# Reshaping a minibinder against a Macrococcus primase-domain protein

The starting design was a 78-residue, three-helix minibinder set against a primase C-terminal 1 domain-containing protein from Macrococcus. Nothing was measured in the lab: the structures were computed, and each effect was judged by how a prediction model rated the interface.

Target sequence: MENTQNIIELDHDNSISITIFENEYNTIPVQNTNTTVSFLYTVLSNPKIGPKKSNMCFVGGQVYPKRNNKNTLNRSVLTFDFDEMPPYFNLFEHVRERFMFGFATYSTHNHTEEKPRMRLVIPLDKPYELSPQEYRAAIQYITNDVLELDCLDPASEVLSQVMFLPTCENADTYEFDYVDEEIFILDEVLDKLEVIAEASTESIQSNEYWLDILKGKNEGGRNQSCAQLTGHLLRRFIDPYVAYEIVNMWNERNNPPLPQKELDTTFNSILRTEQIRRNENKVVMSKEPIIRS

Starting design: MKPGNRTVEEIVQILKESFEIIRKNDNLSDDQKKSIMVGALETLIFVLKGMLETGEPSPKIERLKKVLEEKLEEVRAE

The predicted pose of the binder on its target:
């Protein structure tokens, strides 16, 4: 692997802009490059063997003079970090079944089959000058409406957000896959993005997953729905006490409601997992787990 | 934590305090801070709206949703 380099050639290729940064904290671009989708895929197909966060970072667009939303002049590539997928979930095949255009997926450093952690990369047909709200709507459209997934790291929704170029400890554990199809044309879904950007709640009736969870259940699946709702709230960095109030309001819709002890056990299990992720992202809020004495 | 019996005002106060912690977090960029606060509010509003659309009317849920919608507009304007 060390002396072998993958080269990706595409029938459906396109020009894109990429900005490279030394690390996640350095906001001064190392390089602004006009390049191709095939070159980006080539880079993603050749991981660095090394520690987590030991590679450079990129934004799929032009950033100048320093990294923030105001200075993100455009996006040529949508990027997604899926860090809470179920065991053995295959993101590549899931996207391939639901998204009809070209894309790539690559695993992140701590990826395992039991705890999948993958990034999705969707090149665009041209650079788009997007507001922070428009970019977030595009990420939400693909994640929620097209893919029907609830495992996105919400940092992915930030216009200026970097993604690490790939690292792994062992090349055998690294996964990179792509689909060589027509390039996604964001202009073709602008009306859907406008709806998402203007009203966060417009799609509830078209989302069978959340309709099923939020309407409550008579029996069977109540605890699973509780876990899914709790995870959804906490993943968005909502204060655990606020999330707990919401979950308790939701529980009244079950017939019968979950016993309080069972709800608390499930809530606390999810909270512990989310506290670890919050610490890793340095988003520390209230620290006390909910304990029912 | 007590079972879910807080008032709308108590819930909103806790959320505001959590947002102040986020605003003072030196490890986050201003863009990241705003994205977290907006995302939290949008997620809460989505869940509350879904509960209202799929179940019995609840004045508490309706009032909470309205207050959070006003807060969301405030945060977006920052």
């Amino acid at each position: 692997m060390e002396n072998t380099q993958n080269i990706i050639e595409l029938d459906h290729d396109n020009s894109i802009s990429i900005t490279i940064f030394e690390n996640e904290y350095n906001t001064i671009p190392v390089q602004n490059t006009n390049t191709t989708v095939s070159f980006l895929y080539t880079v993603l197909s050749n991981p660095k063997i090394g520690p987590k966060k030991s590679n450079m970072c990129f934004v799929g667009g032009q950033v100048y003079p320093k990294r923030n939303n105001k200075n993100t002049l455009n996006r040529s590539v949508l990027t997604f970090d899926f860090d809470e997928m179920p065991p053995y979930f295959n993101l590549f095949e899931h996207v391939r079944e639901r998204f009809m255009f070209g894309f790539a997926t690559y695993s992140t450093h701590n990826h395992t089959e039991e705890k999948p952690r993958m990034r999705l990369v969707i090149p665009l047909d041209k650079p788009y000058e997007l507001s922070p709200q428009e970019y977030r709507a595009a990420i939400q459209y693909i994640t929620n409406d097209v893919l029907e997934l609830d495992c996105l790291d919400p940092a992915s929704e930030v216009l200026s957000q970097v993604m690490f170029l790939p690292t792994c400890e062992n090349a055998d554990t690294y996964e990179f896959d792509y689909v060589d199809e027509e390039i996604f044309i964001l202009d073709e879904v602008l009306d859907k993005l406008e709806v998402i950007a203007e009203a966060s709640t417009e799609s509830i009736q078209s989302n069978e997953y959340w309709l099923d969870i939020l309407k409550g259940k008579n029996e069977g699946g109540r605890n699973q729905s509780c876990a899914q709702l709790t995870g959804h709230l906490l993943r968005r960095f909502i204060d655990p006490y606020v999330a707990y109030e919401i979950v308790n309001m939701w529980n009244e819709r079950n017939n019968p409601p979950l016993p309080q002890k069972e709800l608390d056990t499930t809530f606390n299990s999810i909270l512990r997992t989310e506290q670890i992720r919050r610490n890793e992202n340095k988003v520390v809020m209230s620290k006390e787990p909910i304990i029912r004495s | 934590m007590k079972p879910g019996n807080r008032t709308v005002e108590e819930i909103v106060q806790i959320l505001k305090e959590s947002f102040e912690i986020i605003r003072k977090n030196d490890n986050l960029s201003d863009d990241q801070k705003k994205s977290i606060m907006v995302g939290a509010l949008e997620t809460l509003i989505f869940v509350l709206k879904g509960m209202l659309e799929t179940g019995e009317p609840s004045p508490k849920i309706e009032r909470l949703k309205k207050v959070l919608e006003e807060k969301l507009e405030e945060v977006r304007a920052e």

The binder's second helix laid Thr43, Leu44, Phe46, Val47 and Met51 across a largely hydrophobic target surface that included Trp210, Leu229, Ile238, Ile246 and Trp250. Its first helix covered target Tyr241 and Val242, while its N-terminal loop held target Glu245 through backbone hydrogen bonds and a salt bridge from Arg6. Each step made replacements in the parent, meaning the best design so far, and was compared with it.

## 1. Positions 27 and 40

Histidine in place of Asn27, together with glutamine in place of Ala40, ranked better than the start. In the loop after the first helix, His27 rested against target Lys282 as asparagine had. On the second helix, alanine had only grazed target Arg236 and Ile238, whereas glutamine lay against Ile238 and hydrogen-bonded to the target backbone at Arg236 and Phe237.

An amide long enough to reach exposed backbone is a plausible source of the gain, although neither replacement was tested alone. Both were carried forward.

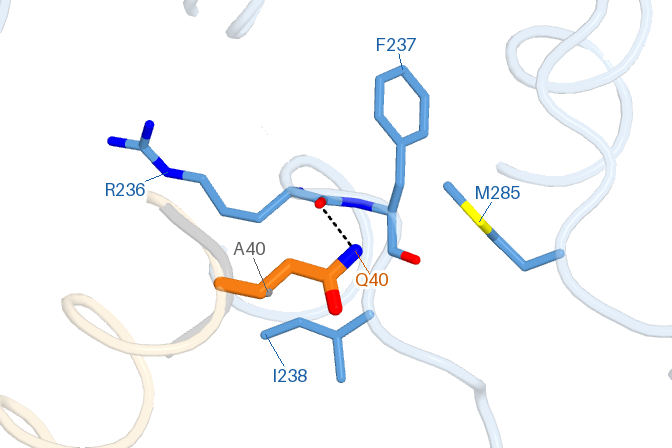
Glutamine (orange) in place of binder Ala40 (gray), with target Arg236, Phe237, Ile238 and Met285 in blue. Throughout, dashed lines are the polar contacts of just the one model drawn; a bond that most other predictions lack is treated as absent in the text.

## 2. Position 11

Arginine in place of Ile11 was predicted to impair binding and was dropped. This first-helix isoleucine had leaned on target Glu245. Arginine formed a salt bridge with that glutamate and touched target Met249, but the backbone of binder Gly4, Asn5 and Arg6 lost its hydrogen bonds to Glu245. The long, charged side chain may have competed with the loop for the same carboxylate, so that the new bridge cost more than it supplied.

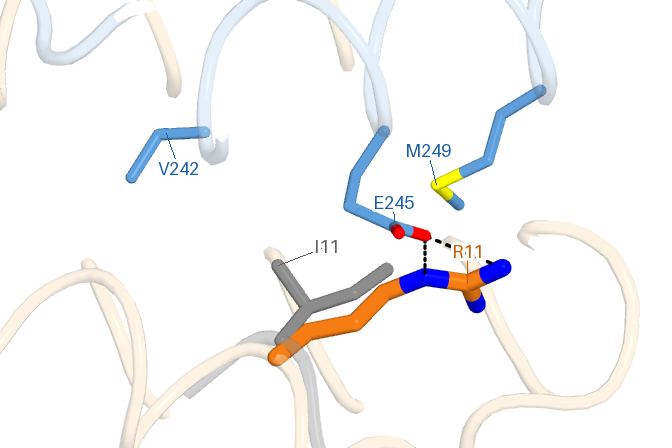
Arginine in place of binder Ile11, with target Val242, Glu245 and Met249.

## 3. Position 44

Methionine in place of Leu44 was predicted to be neutral, leaving the parent unchanged. From the middle of the second helix, leucine had nestled against target Ile238, Val242 and Ile246. Methionine kept the isoleucines and lost the valine, suggesting that this greasy patch could accept another nonpolar side chain of similar size.

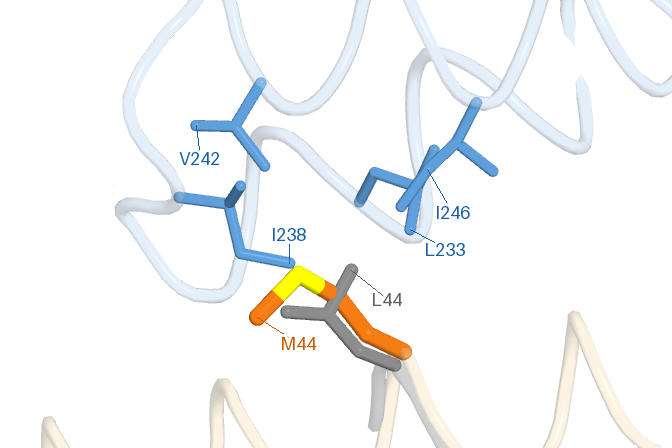
Methionine in place of binder Leu44, near target Leu233, Ile238, Val242 and Ile246.

## 4. Position 72

With methionine in place of Leu72, the design ranked about the same, and leucine stayed. On the third helix, leucine had just brushed target Ser200, and methionine made no lasting target contact. A conservative exchange at the fringe of the interface probably had little to alter.

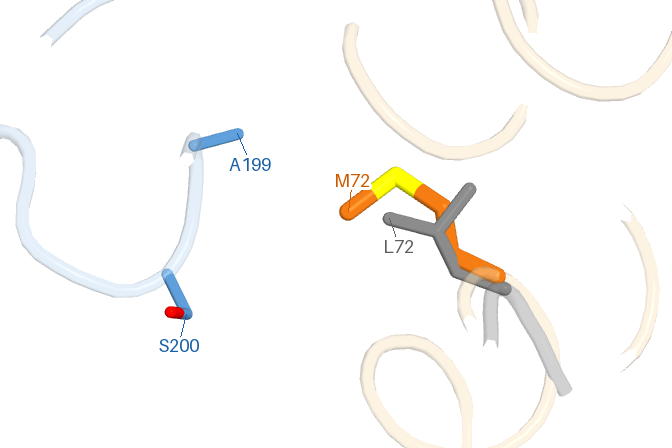
Methionine in place of binder Leu72, with target Ala199 and Ser200.

## 5. Position 11

Threonine in place of Ile11 was predicted to be harmless, though it was not adopted. Like isoleucine, it sat against target Glu245, and the binder's N-terminal loop kept its hydrogen bonds. Both side chains are compact and branch close to the backbone. Read beside step 2, this suggested that arginine's length or charge, more than polarity itself, had been the trouble.

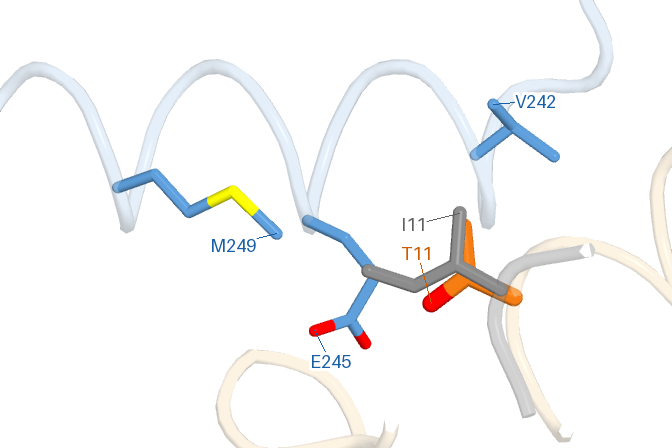
Threonine in place of binder Ile11, beside target Val242, Glu245 and Met249.

## 6. Position 38

The design with lysine in place of Val38 was predicted to bind more tightly and became the parent. This second-helix valine had touched target Arg136, while lysine found no stable partner. Elsewhere, binder Gln40 gained packing against target Phe237, and binder Met51 against target Leu214. Binder Asp31 let go of target Asn69, as did binder Ile14 of target Asp239.

No contact made by lysine explained the gain. Its positive charge may have disfavored lying near target Arg136, letting the helix settle more closely on the main hydrophobic surface.

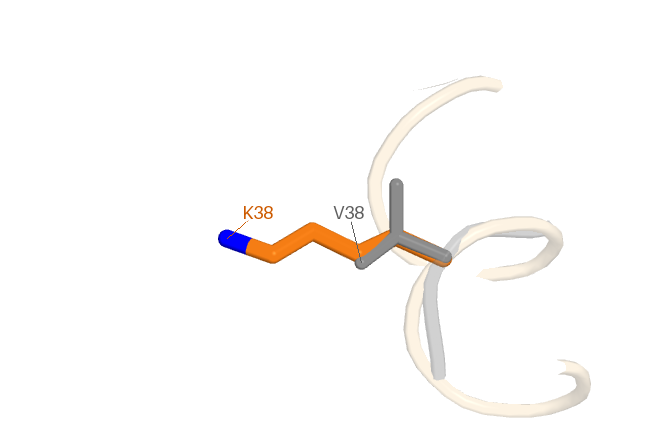
Lysine in place of binder Val38, with the old binder laid onto the new pose and no target residue near enough to draw.

## 7. Position 46

Tyrosine in place of Phe46 ranked level with the new parent and was not kept. Either ring, projecting from the second helix, lay against target Trp210. Tyrosine's hydroxyl added a hydrogen bond to target Asn207, and the binder shifted. Such bonds often bring little because both partners must give up bonds to water, which may have applied here.

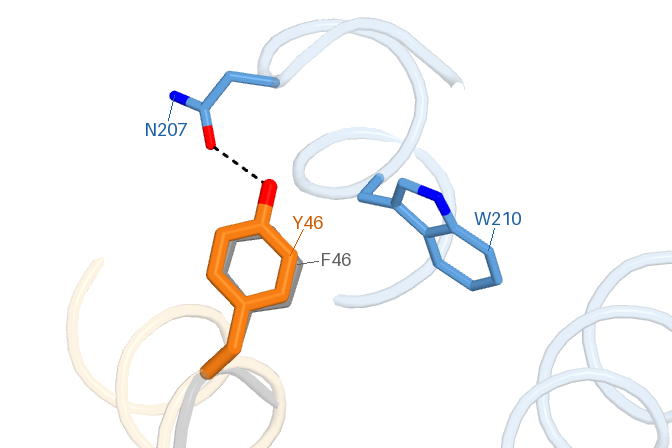
Tyrosine overlaid on binder Phe46 in the new pose, with target Asn207 and Trp210.

## 8. Position 14

Methionine in place of Ile14 made little difference to predicted binding, so the parent stood. On the first helix, isoleucine had covered target Tyr241 and Val242, while methionine retained only Tyr241. The pose moved, and binder Gln40 picked up a hydrogen bond to the backbone of target Arg236. The loss and gain may have offset each other.

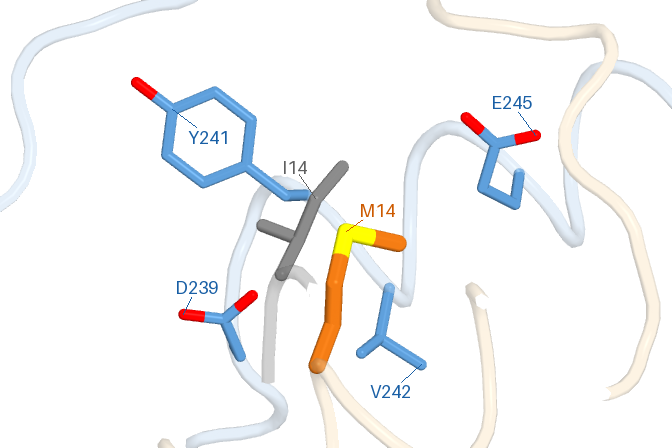
Methionine in place of binder Ile14, with target Asp239, Tyr241, Val242 and Glu245.

## 9. Position 36

Leucine in place of Ile36 was predicted to be neutral and was set aside. Although this second-helix isoleucine had touched the target in the starting design, it no longer did so consistently in the parent. Leucine reached target Phe237, a chemically suitable partner, but that contact apparently added little.

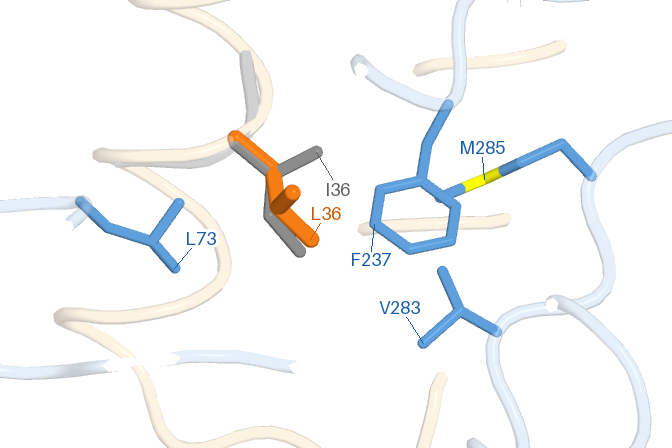
Leucine overlaid on binder Ile36 in the new pose, with target Leu73, Phe237, Val283 and Met285.

## 10. Positions 46 and 53

Pairing tyrosine in place of Phe46 with leucine in place of Glu53 left the ranking much as it was, and neither was retained. Tyrosine again met target Trp210 and hydrogen-bonded to Asn207, this time also touching target Ile204. Near the end of the second helix, glutamate had skimmed target Leu211, whereas leucine lay against target Gln205. As in step 7, extra contact along this edge brought no predicted benefit.

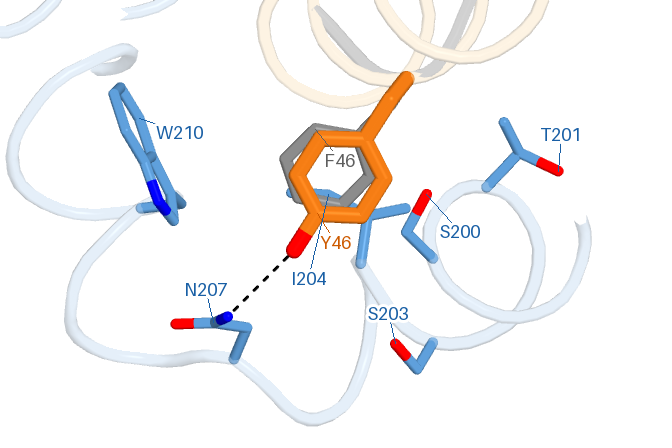
Tyrosine overlaid on binder Phe46 in the new pose, with target Ser200, Thr201, Ser203, Ile204, Asn207 and Trp210.

## 11. Positions 25 and 36

Tryptophan in place of Asn25 and serine in place of Ile36 were together predicted to be harmless, and the parent remained. The loop asparagine had hydrogen-bonded to the backbone of target Lys282, while tryptophan merely grazed target Val284. Neither isoleucine nor serine at binder position 36 held a contact. The loop's bond seemed dispensable, and the large ring apparently found no pocket to fill.

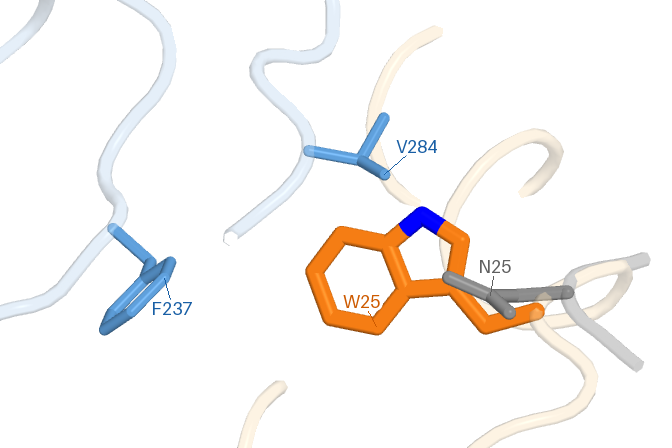
Tryptophan overlaid on binder Asn25 in the new pose, with target Phe237 and Val284.

## 12. Position 25

Glycine in place of Asn25 ranked on a par with the parent and went no further. Removing the side chain erased the hydrogen bond to target Lys282, and the binder changed its seating. This single replacement supported the inference from step 11 that the bond contributed little.

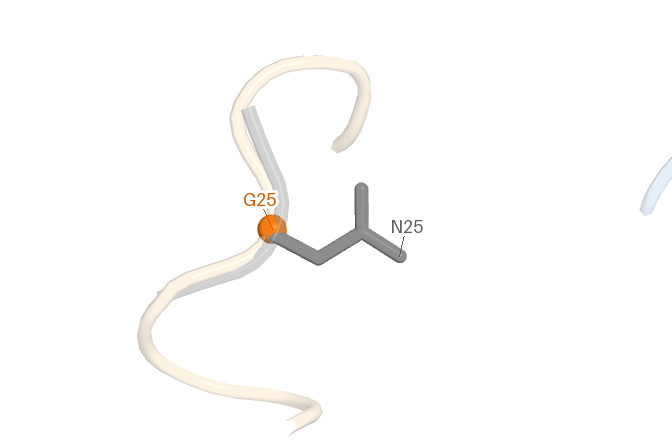
Glycine in place of binder Asn25, overlaid in the new pose, with no target residue close enough to show.

## 13. Positions 21 and 35

Valine in place of Ile21, combined with aspartate in place of Ser35, was predicted to be neutral, and both were discarded. On the first helix, valine met target Ser286 where isoleucine had met target Val284. On the second, serine had lacked a steady partner, and aspartate came only into faint contact with target Asn14 and Asp125. Both sites appeared too loosely engaged for these replacements to matter.

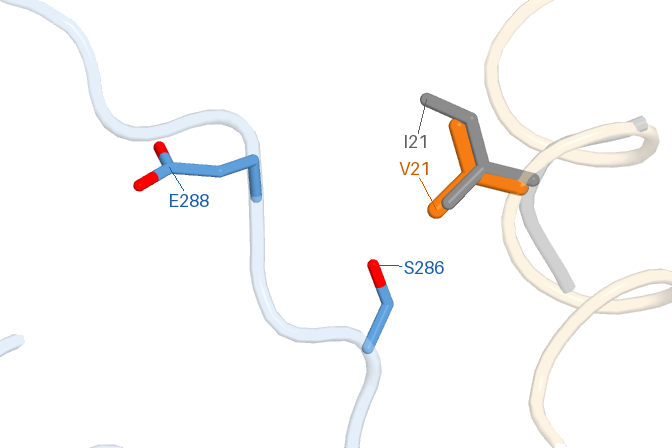
Valine overlaid on binder Ile21 in the new pose, with target Ser286 and Glu288.

## 14. Positions 53 and 60

Aspartate in place of Glu53 and threonine in place of Lys60 were jointly predicted neither to improve nor to impair binding, so the parent was kept. Aspartate lost glutamate's slight touch on target Leu211. On the third helix, lysine had lain along target Met249, which the shorter threonine scarcely reached. As the pose shifted, binder Ile11 gained contact with target Val242 and binder Ile14 with target Asp239, perhaps compensating.

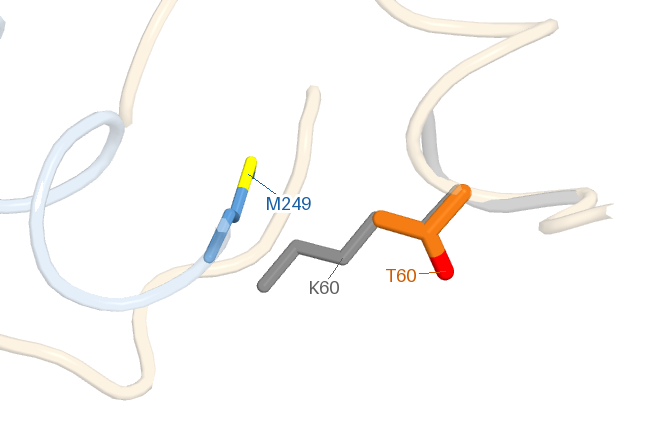
Threonine overlaid on binder Lys60 in the new pose, with target Met249.

## 15. Positions 14 and 47

A design with threonine in place of Ile14 and isoleucine in place of Val47 ranked about equally and was not taken forward. Threonine kept target Val242 but gave up Tyr241. On the second helix, isoleucine preserved valine's contact with target Leu229 and extended to target Leu214, in a shifted pose. Added hydrophobic packing at one site might have balanced a loss at the other, but the pairing left their separate effects unknown.

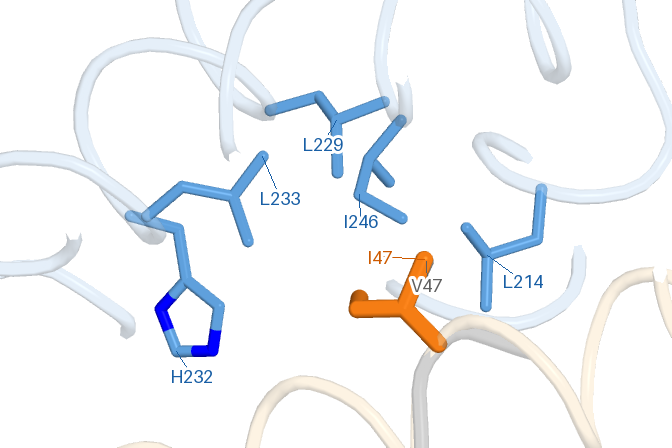
Isoleucine overlaid on binder Val47 in the new pose, with target Leu214, Leu229, His232, Leu233 and Ile246.

## 16. Position 50

Aspartate in place of Gly50 was predicted to be deleterious, and glycine stayed. This second-helix glycine had lightly touched target Leu211 and Leu214, and aspartate pressed against both. The binder moved, its Met51 losing target Leu214 and its Thr54 losing target Leu211 and Lys215.

Leucines offer a carboxylate no hydrogen bonds to replace those with water. Charge, bulk or both probably disrupted a close approach that glycine had allowed.

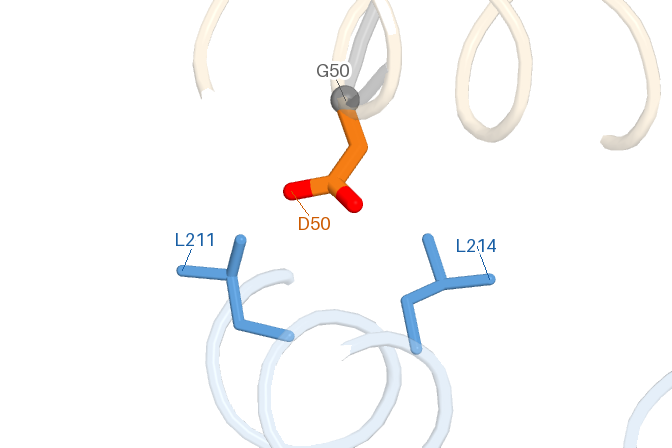
Aspartate in place of binder Gly50, overlaid in the new pose, with target Leu211 and Leu214.

## 17. Position 3

Alanine in place of Pro3 was predicted to be harmless but did not displace the parent. In the N-terminal loop, proline had rested on target Tyr244, whereas alanine only brushed target Gln260. The pose changed, bringing binder Ile36 against target Phe237. The proline's contact therefore seemed nonessential.

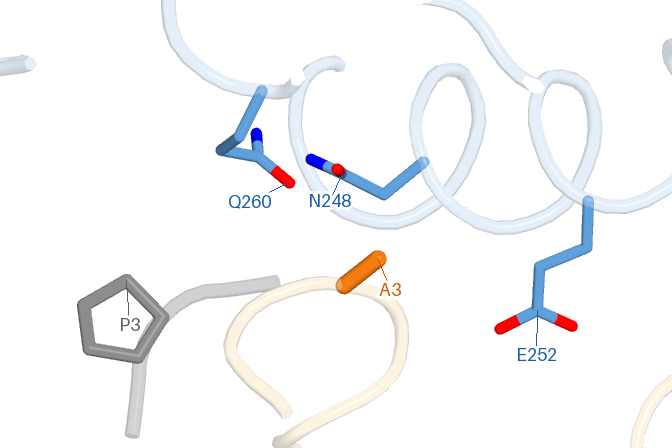
Alanine overlaid on binder Pro3 in the new pose, with target Asn248, Glu252 and Gln260.

## The final design and what the target wants

The best design was the parent made in step 6, with histidine in place of Asn27, lysine in place of Val38 and glutamine in place of Ala40. It ranked far better than the start, and its interface was predicted with confidence.

Final design: MKPGNRTVEEIVQILKESFEIIRKNDHLSDDQKKSIMKGQLETLIFVLKGMLETGEPSPKIERLKKVLEEKLEEVRAE

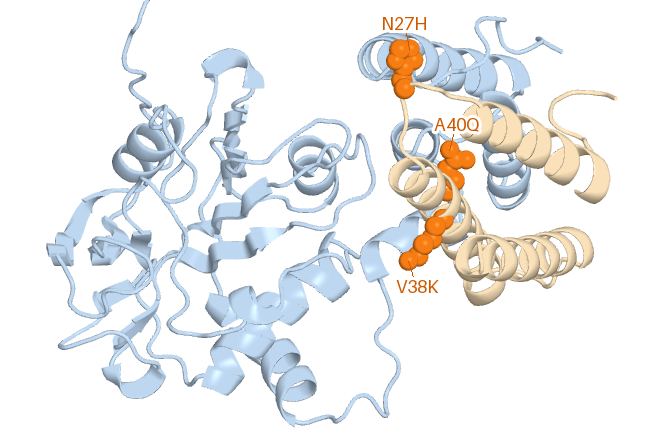
The final complex, with the target in pale blue, the binder in pale orange and side chains that differ from the start as orange spheres.

The predictions favored an interface carried by nonpolar side chains on the binder's second helix: Leu44 against target Ile238, Val242 and Ile246, an aromatic ring at 46 against target Trp210, Val47 against target Leu229, and Met51 against target Leu214, Trp250 and Arg253. Polar anchors flanked this core, with binder Gln40 bonding to the backbone of target Phe237, binder Thr43 to target Arg236, and the binder's Gly4 to Arg6 loop to target Glu245. Gln40 was favored only in company with His27, and the case for Arg6, Thr43 and Met51 rested on contacts alone. Lysine was preferred to valine at binder position 38, apparently for indirect reasons.

The predictions also favored a compact side chain at binder position 11 and glycine at 50, while extra contacts around the rim earned little. What they suggested avoiding was a long, positive side chain that competes with the loop for target Glu245, and an acidic one pushed against target Leu211 and Leu214.